The target is a cupin domain protein, with the sequence: MASVTPDGITRTELQRHLSPASGWELVQTLVQIPRGLESGRHSHPGVEVGYIIQGDVMMEFDDRAPQRLRSGDPFFIPLGAIHNARNIGKVETKMLSTYLIEEGEPLVIPHQ

The starting binder is a nanobody (VHH), numbered sequentially along its chain: EVQLVESGGGVVQPGGSLRLSCAASGFIIIRRRMYWYRQAAGIERELIASISRLGVRVYVDSVKGRFTISRDNSENTMYLQMNSLRAEDTGLYYCAKYDRSLATPDSFGTLDGYVWGQGTLVTVSS

The two are predicted to dock like this:
């Protein structure tokens, strides 16, 4: 495979726990997106709820209108929704993301 | 040892159909999320469909309505039914499963950690 290009974003796993629902796990990450960068189109094997700690973000979806988010805004990514978080602000984006995903599956499923 | 073997590729006209198979060994296919990827020449592999343990099917927009992922528990085999094929569907088709134990801890958003078959070639041409 051609090299997986580091896009300069980071995801830091903060915690991971089995959920009370068998076969699912809770994962929480801090996502940091430098100015001018983006997460890339991806989906999750579950759902994501999140909160913008800092920054100005365009959350782009394949199947719906984009959503502009600022510090203090929550967001929701439905099961399997392909989305991209693009930093449109002047500072690093920081977001707190919490996922309920299938146990043992990849947190991030990249799309082109 | 986990092995995945794709089959069913071939040459087909635009508008035609093919059914791909992914025979799995070394694990029980219905206990894992399974994936179909494709790779056109000069392009990175792209996800086209997945099916969860619970049977929830997910498709990318470019194949939605044309492709159907399914599995047969008794055969430990996953399928991809491809209808209304187009020239842009030409490529090498892979099935995959993810194994977190094979992934590096900081590899979010990459194809690190996936187990692949050898692929089956689909050519859509007149």
């Amino acid at each position: 495979m051609a090299s997986v290009t580091p896009d300069g974003i980071t995801r830091t796993e903060l915690q991971r726990h089995l959920s009370p629902a068998s076969g699912w796990e809770l994962v929480q990450t801090l996502v940091q997106i430098p100015r001018g960068l983006e997460s890339g189109r991806h989906s999750h094997p579950g759902v994501e709820v999140g909160y913008i700690i800092q920054g100005d973000v365009m959350m782009e979806f394949d199947d719906r209108a984009p959503q502009r988010l600022r510090s203090g805004d929550p967001f929701f990514i439905p099961l399997g929704a392909i989305h991209n978080a693009r930093n449109i602000g002047k500072v690093e984006t920081k977001m707190l993301s919490t996922y309920l995903i299938e146990e043992g599956e990849p947190l991030v499923i990249p799309h082109q | 040892e986990v092995q995945l073997v794709e089959s069913g590729g071939g040459v087909v006209q635009p508008g035609g159909s093919l059914r791909l198979s992914c025979a799995a060994s070394g694990f029980i296919i219905i206990r894992r999320r399974m994936y179909w990827y494709r790779q056109a020449a000069g392009i990175e592999r792209e996800l086209i469909a997945s099916i969860s343990r619970l049977g929830v099917r997910v498709y990318v927009d470019s194949v939605k309505g044309r492709f159907t992922i399914s599995r047969d528990n008794s055969e430990n085999t996953m399928y991809l039914q491809m209808n209304s094929l187009r020239a842009e569907d030409t490529g090498l088709y892979y099935c995959a499963k993810y194994d977190r134990s094979l992934a590096t801890p900081d590899s979010f958003g990459t194809l690190d950690g996936y187990v692949w078959g050898q692929g089956t070639l689909v050519t859509v041409s007149s």

All structures and binding outcomes described here are predictions, with no measured affinities behind them.

The first mutant of the nanobody, Arg33Glu/Tyr114Arg, has a far lower predicted affinity than the starting design, which remains the current lead. In the lead, Arg33 of CDR1 lies against target Pro45 and Glu105, forms a salt bridge with Glu102 and makes a backbone hydrogen bond to Glu105. Tyr114 of CDR3 only grazes target Pro106 and Ile109. The mutant cannot be placed reliably on the target. Repulsion between the new glutamate and the two target glutamates is a plausible cause, although neither mutation is tested alone.

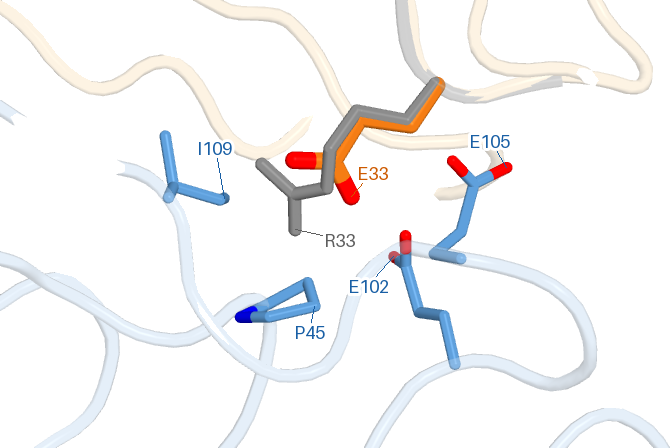
Arg33Glu, laid onto the earlier design's pose, with the old side chain in gray, the new one in orange and target Pro45, Glu102, Glu105 and Ile109 in blue. Throughout, dashed lines are the polar contacts of just the one model drawn; the text follows the consensus of the predictions, so the two can differ.

Tyr98Val, in CDR3, underperforms the current lead in silico by a wide margin. The tyrosine rests against target Glu105 and Pro106, and with valine in its place no dependable binding mode emerges. Aromatic rings often stack well on proline, and a short, branched side chain probably cannot cover the same surface.

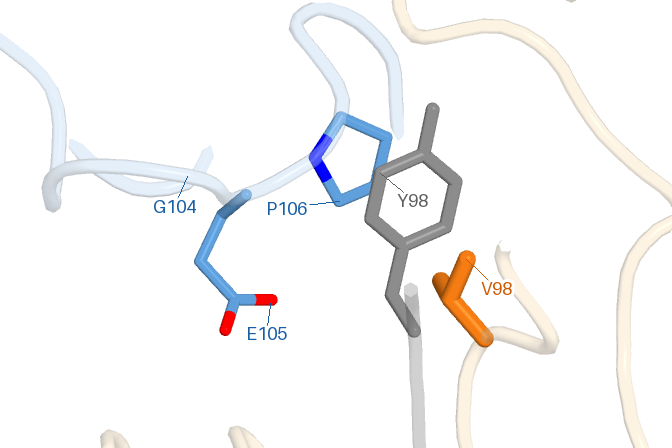
Tyr98Val beside target Gly104, Glu105 and Pro106.

With Tyr98Leu/Arg100Thr, the modelled interaction gets much weaker. Besides removing the ring at position 98, this mutant gives up a CDR3 arginine that pairs with target Glu25 while lying against the like-charged target Arg16. The resulting complex is too uncertain to show new contacts, and the loss cannot be divided between the two mutations from this mutant alone.

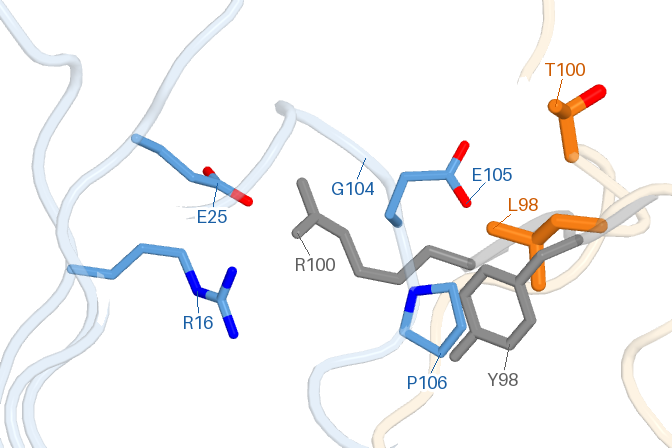
Tyr98Leu/Arg100Thr with target Arg16, Glu25, Glu105 and Pro106.

Tyr98Leu on its own is computed to be strongly unfavorable. Even with binder Arg100 intact, the nanobody has no well-defined position, so replacing the tyrosine is enough to cause a large loss. Leucine is hydrophobic and longer than valine, which suggests that target Glu105 and Pro106 need more from a partner than nonpolar bulk.

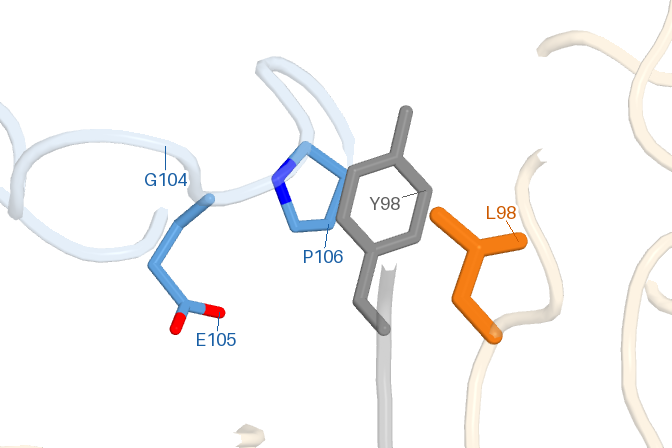
Tyr98Leu next to target Gly104, Glu105 and Pro106.

For Tyr98Lys, predicted affinity is far below that of the current lead. A lysine could in principle pair with target Glu105, but no credible complex is obtained. A flexible, positively charged chain appears to be a poor substitute for the flat ring, even beside an acidic residue.

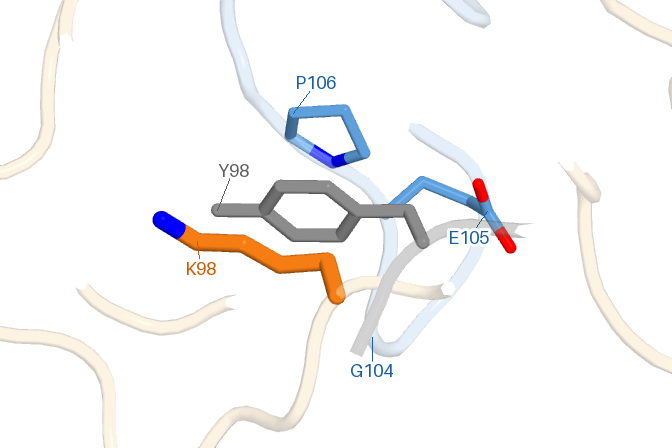
Tyr98Lys and the target segment from Gly104 to Pro106.

Phe108Asp, further along CDR3, leaves predicted affinity about the same and is not carried forward. The phenylalanine lies against target Arg11 and Leu107, whereas the aspartate only brushes Ser3 and Leu107. Elsewhere, binder Arg53 gains a backbone hydrogen bond to target Glu102, binder Val56 and Val58 meet target Leu79 and Gly80 respectively, and framework Glu46 leaves target Gln112. The gains may offset the missing ring, or the ring may contribute little.

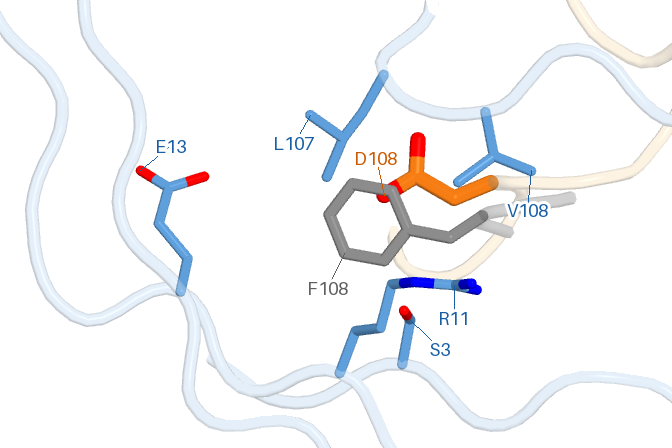
Phe108Asp among target Ser3, Arg11, Glu13, Leu107 and Val108.

The Leu54His/Gly109Asp mutant performs on a par with the current lead in silico, so the lead stands. In CDR2, His54 settles against target Trp24, which the leucine hardly reaches. In CDR3, Asp109 contacts target Thr5 and forms a salt bridge with Arg11, replacing the glycine's faint contact with target Val108 and Pro110. Binder Arg53 meanwhile exchanges its hydrogen bond to target Gly23 for one to Glu102. The contacts do not explain why the additions bring no net benefit.

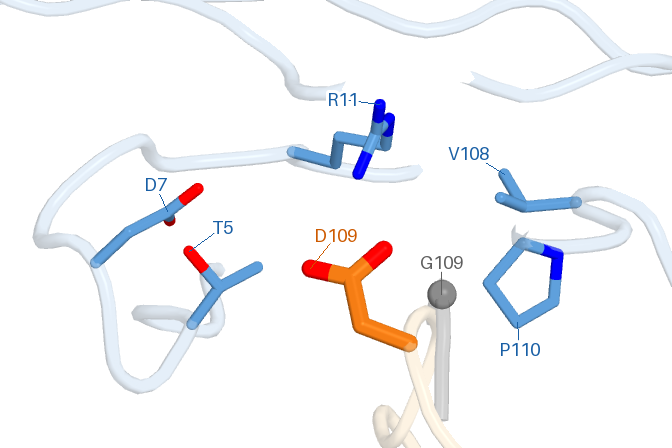
Gly109Asp with target Thr5, Asp7, Arg11, Val108 and Pro110.

Tyr98Thr/Gly109Phe greatly weakens the modelled interaction. A small polar residue replaces the ring on target Glu105 and Pro106, a bulky one replaces the glycine near target Val108 and Pro110, and the binding mode becomes uncertain. The single mutants at position 98 make the missing tyrosine a likely cause, though Phe109 may add to the loss.

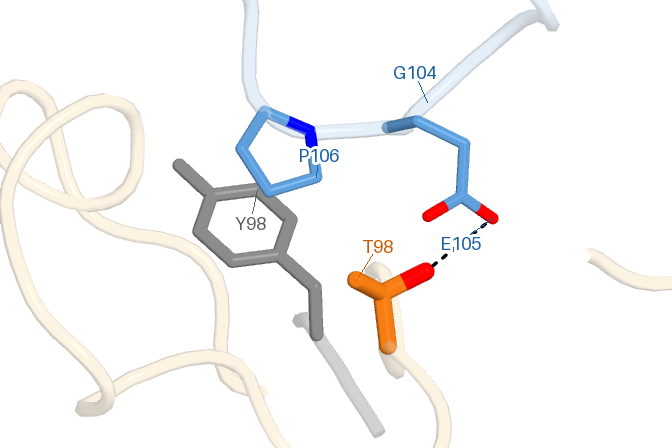
Tyr98Thr facing target Gly104, Glu105 and Pro106.

Arg32Gly/Arg33Ala is computed to be roughly neutral and is not retained. Both CDR1 salt bridges disappear, from Arg32 to target Glu105 and from Arg33 to target Glu102. Ala33 nevertheless stays against Glu105 and keeps the backbone hydrogen bond to it. In CDR2, Ser52 and Arg53 gain hydrogen bonds to target Glu102, and Leu54 meets target Trp24. The two positive charges thus seem dispensable, perhaps because the backbone contact survives and Glu102 finds other partners.

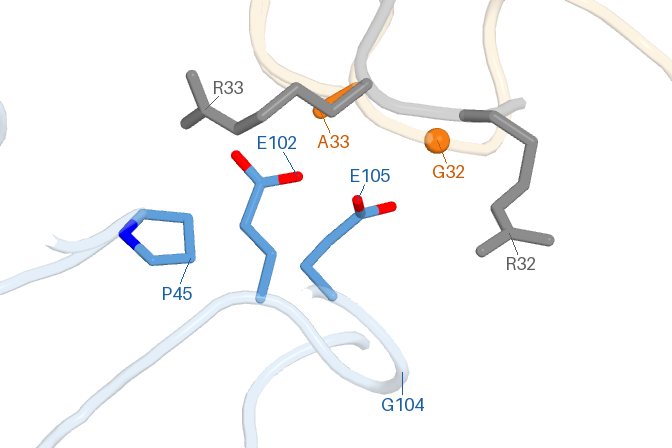
Arg32Gly/Arg33Ala near target Pro45, Glu102, Gly104 and Glu105.

Predicted affinity falls steeply for Tyr98Met/Arg100Asn. The mutant lacks both the ring that covers target Glu105 and Pro106 and the charge that pairs with target Glu25, and its placement is too doubtful for contacts to be assigned. The result fits a need for an aromatic residue at position 98, but the effect of methionine is not isolated.

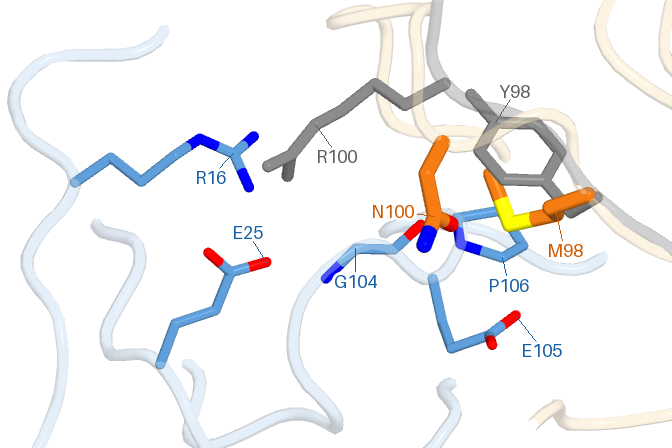
Tyr98Met/Arg100Asn, laid onto the earlier design's pose, with target Arg16, Glu25, Glu105 and Pro106.

With Arg32Gly alone, the modelled interaction is essentially unchanged, and the current lead is kept. The salt bridge to target Glu105 gives way to a glancing contact, and framework Glu46 no longer meets target Gln112. No new contact compensates, so this ion pair probably adds little, as is common for salt bridges that compete with water.

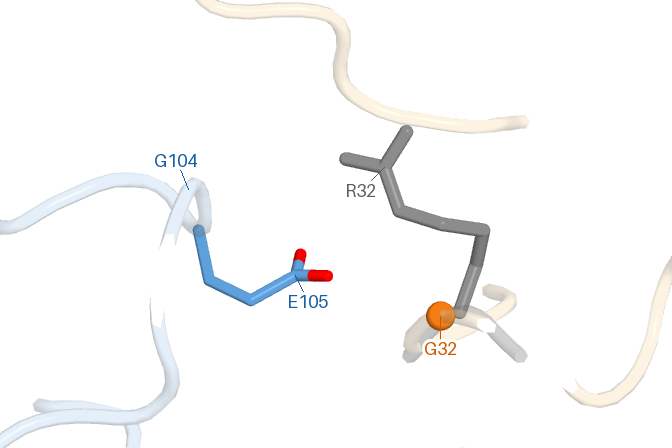
Arg32Gly beside target Gly104 and Glu105.

Phe108Gln roughly matches the current lead in silico and does not replace it. The glutamine stays against target Leu107 and forms hydrogen bonds to the backbone of Leu107 and Val108, but gives up the ring's contact with target Arg11. Among other shifts, binder Arg33 and Arg53 add contacts with target Glu102, while binder Tyr35 loses target Ile109. Polar and nonpolar contacts appear to trade about evenly here.

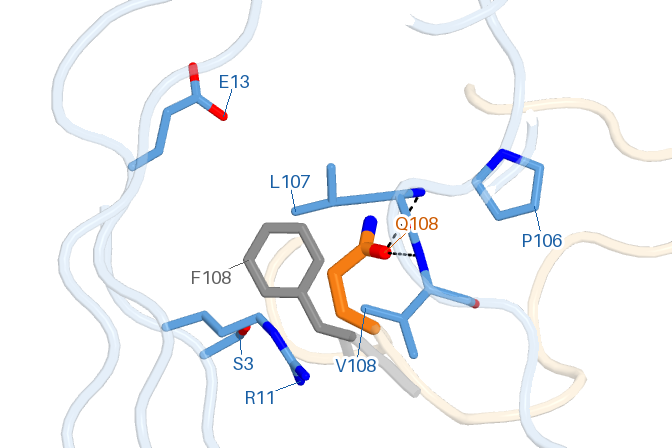
Phe108Gln with target Arg11, Glu13, Leu107 and Val108.

The double mutant Arg33Ser/Tyr98Phe has a lower predicted affinity than the current lead. Ser33 keeps the backbone hydrogen bond to target Glu105, but loses target Pro45 and replaces the salt bridge to Glu102 with a hydrogen bond. Phe98 lies on target Glu105 and Pro106 as the tyrosine does. The complex stays well defined and the loss is smaller than with the nonaromatic replacements, which supports a role for the ring. The remaining penalty could come from the serine, the missing tyrosine hydroxyl or both.

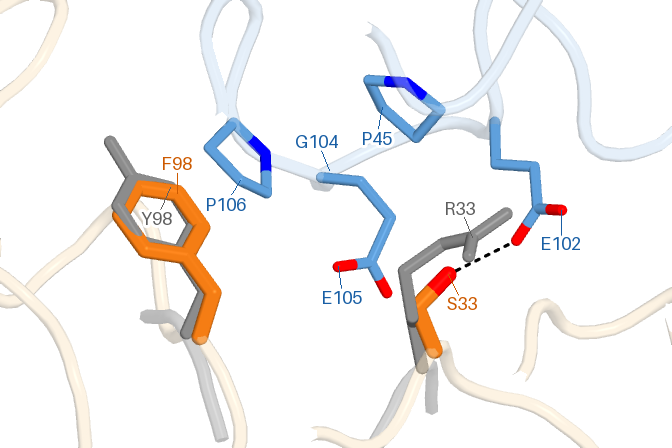
Arg33Ser/Tyr98Phe with target Pro45, Glu102, Glu105 and Pro106.

Ser52Tyr/Arg53Asn, in CDR2, underperforms in silico. In the current lead, Ser52 sits just within reach of target Glu102, and Arg53 lies against target Gly23 and donates a hydrogen bond to its backbone. The mutant has no trustworthy bound arrangement. Crowding by the much larger tyrosine and loss of the arginine's reach are both possible reasons, and they cannot be separated.

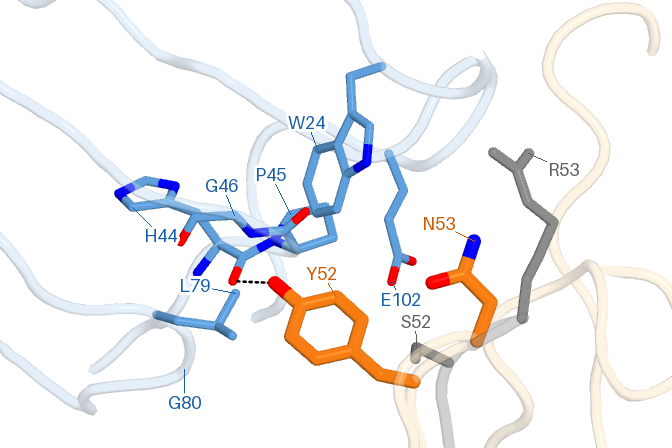
Ser52Tyr/Arg53Asn amid target Trp24, His44, Pro45, Leu79 and Glu102.

Phe108Arg/Leu111Ile makes little difference to predicted affinity, and the starting design is still the current lead. Arg108 contacts target Thr5 instead of Arg11 and Leu107, while Ile111, also in CDR3, loses the leucine's marginal contact with target Pro110. CDR2 gains the same contacts with target Glu102, Leu79 and Gly80 as in Phe108Asp. Position 108 therefore seems to tolerate either charge without profiting from it.

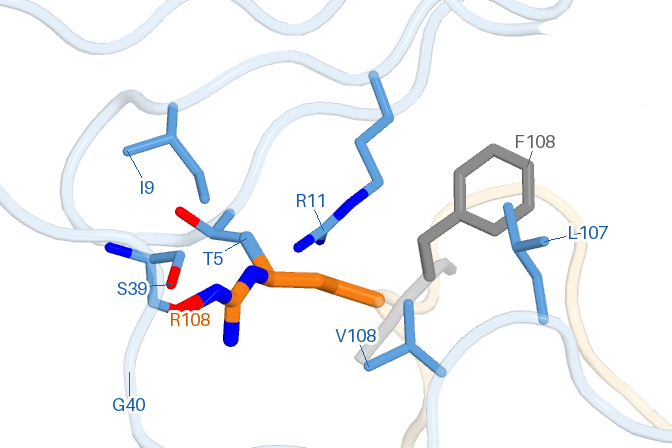
Phe108Arg near target Thr5, Arg11, Leu107 and Val108.

With Leu54Gly/Asp106Asn, the modelled interaction gets stronger, and this mutant becomes the current lead. Asp106 of CDR3 has no persistent partner, whereas Asn106 lies against target Ser3 and makes a backbone hydrogen bond to it. In CDR2, position 54 swaps a faint contact with target Trp24 for one with Glu102. Its neighbor Arg53 gives up the hydrogen bond to target Gly23, gaining a salt bridge and a backbone hydrogen bond with target Glu102 and a hydrogen bond to the backbone of Glu103. Binder Tyr35 and Glu46 lose their contacts with target Ile109 and Gln112. Glycine may let CDR2 adjust to the acidic loop, and a neutral amide may suit the target's N-terminal strand, but neither mutation can be credited alone.

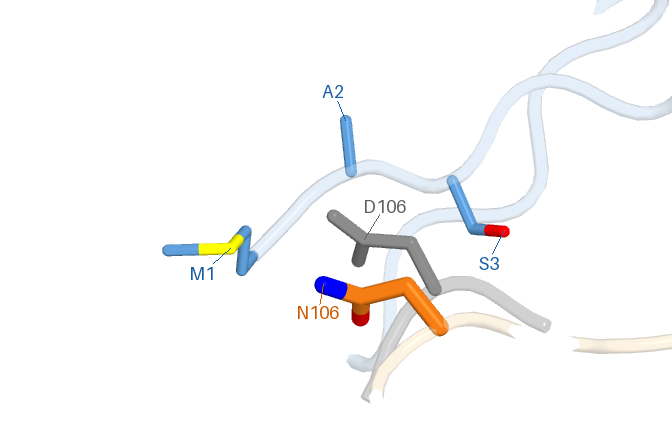
Asp106Asn beside target Met1, Ala2 and Ser3.

Val58Phe/Phe108Tyr, added to that design, raises predicted affinity and is carried forward. Tyr108 keeps the phenylalanine's contacts with target Ser3, Arg11, Leu107 and Val108 and adds a hydrogen bond to Glu13. In CDR2, Phe58 reaches target Ile82 and His111, where the valine meets Leu79. Binder Tyr35 and Arg100 gain contacts with target Pro106 and Arg16, although Arg53 loses its salt bridge to target Glu102. The benefit may come from adding a polar bond without sacrificing the ring at 108, from the larger nonpolar surface at 58, or from both.

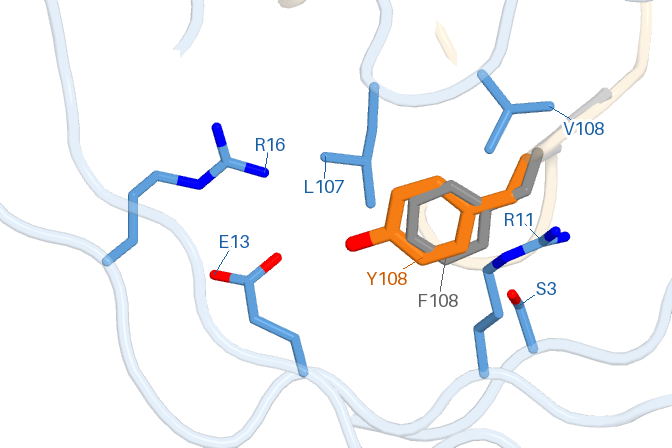
Phe108Tyr with target Ser3, Arg11, Glu13, Leu107 and Val108.

Arg33Trp outperforms the current lead in silico and takes its place. The tryptophan preserves the contacts with target Pro45 and Glu105, including the backbone hydrogen bond, and extends to target Leu79 and Ile109. A hydrogen bond to target Glu102 replaces the salt bridge. Nearby, binder Tyr35 trades target Glu105 and Pro106 for Ile109, and binder Phe58 shifts from target Ile82 to Leu79 and Gly80. The indole probably suits this mixed site because it covers more nonpolar surface than arginine while still offering a donor to the glutamate.

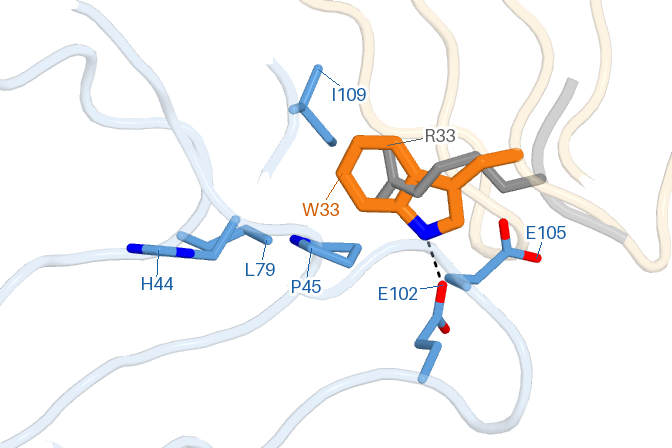
Arg33Trp among target Pro45, Leu79, Glu102, Glu105 and Ile109.

The best design overall carries Arg33Trp/Leu54Gly/Val58Phe/Asp106Asn/Phe108Tyr. Its predicted affinity is far higher than that of the starting nanobody, and its interface is modelled with confidence. Its sequence is: EVQLVESGGGVVQPGGSLRLSCAASGFIIIRRWMYWYRQAAGIERELIASISRGGVRFYVDSVKGRFTISRDNSENTMYLQMNSLRAEDTGLYYCAKYDRSLATPNSYGTLDGYVWGQGTLVTVSS

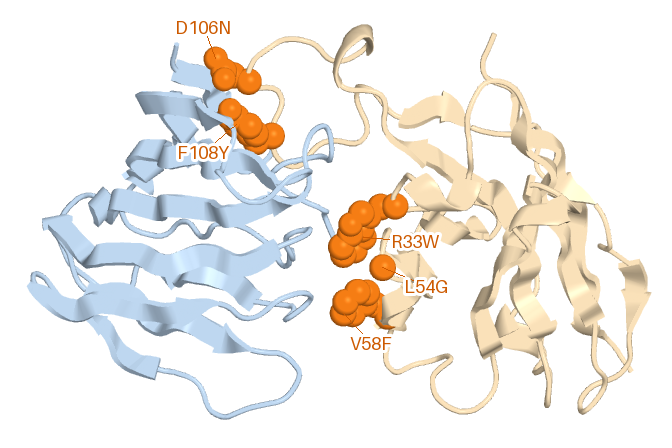
The whole final complex, with the target in pale blue, the binder in pale orange and the side chains that differ from the start as orange spheres.

Taken together, the predictions favor a binder that lays aromatic side chains along the target's C-terminal stretch, from Glu102 to Ile109. Binder Tyr98, on target Glu105 and Pro106, appears the least replaceable. Position 33 does best with tryptophan, which spans target Pro45, Leu79 and Ile109 while forming hydrogen bonds with Glu102 and Glu105, and it is the only gain traced to a single mutation. Position 108 is permissive, but the best design has a tyrosine there that lies on target Arg11, Leu107 and Val108 and bonds to Glu13.

Around this core, the favored design places Phe58 on target Leu79 and Gly80, a neutral Asn106 against target Met1 and Ser3, and a flexible Gly54 beside Arg53, which in the final model contacts target Gly23 and Glu102. The mutations at 54, 58, 106 and 108 are supported only as members of pairs. Binder Arg32 and Arg100 keep their salt bridges to target Glu105 and Glu25, although the former seems dispensable and the latter is never changed alone. The predictions argue most firmly against a nonaromatic residue at position 98. More tentatively, because the evidence comes from double mutants, they disfavor an acidic residue at 33, facing the target's glutamates, and a bulky residue at 52 combined with the loss of Arg53.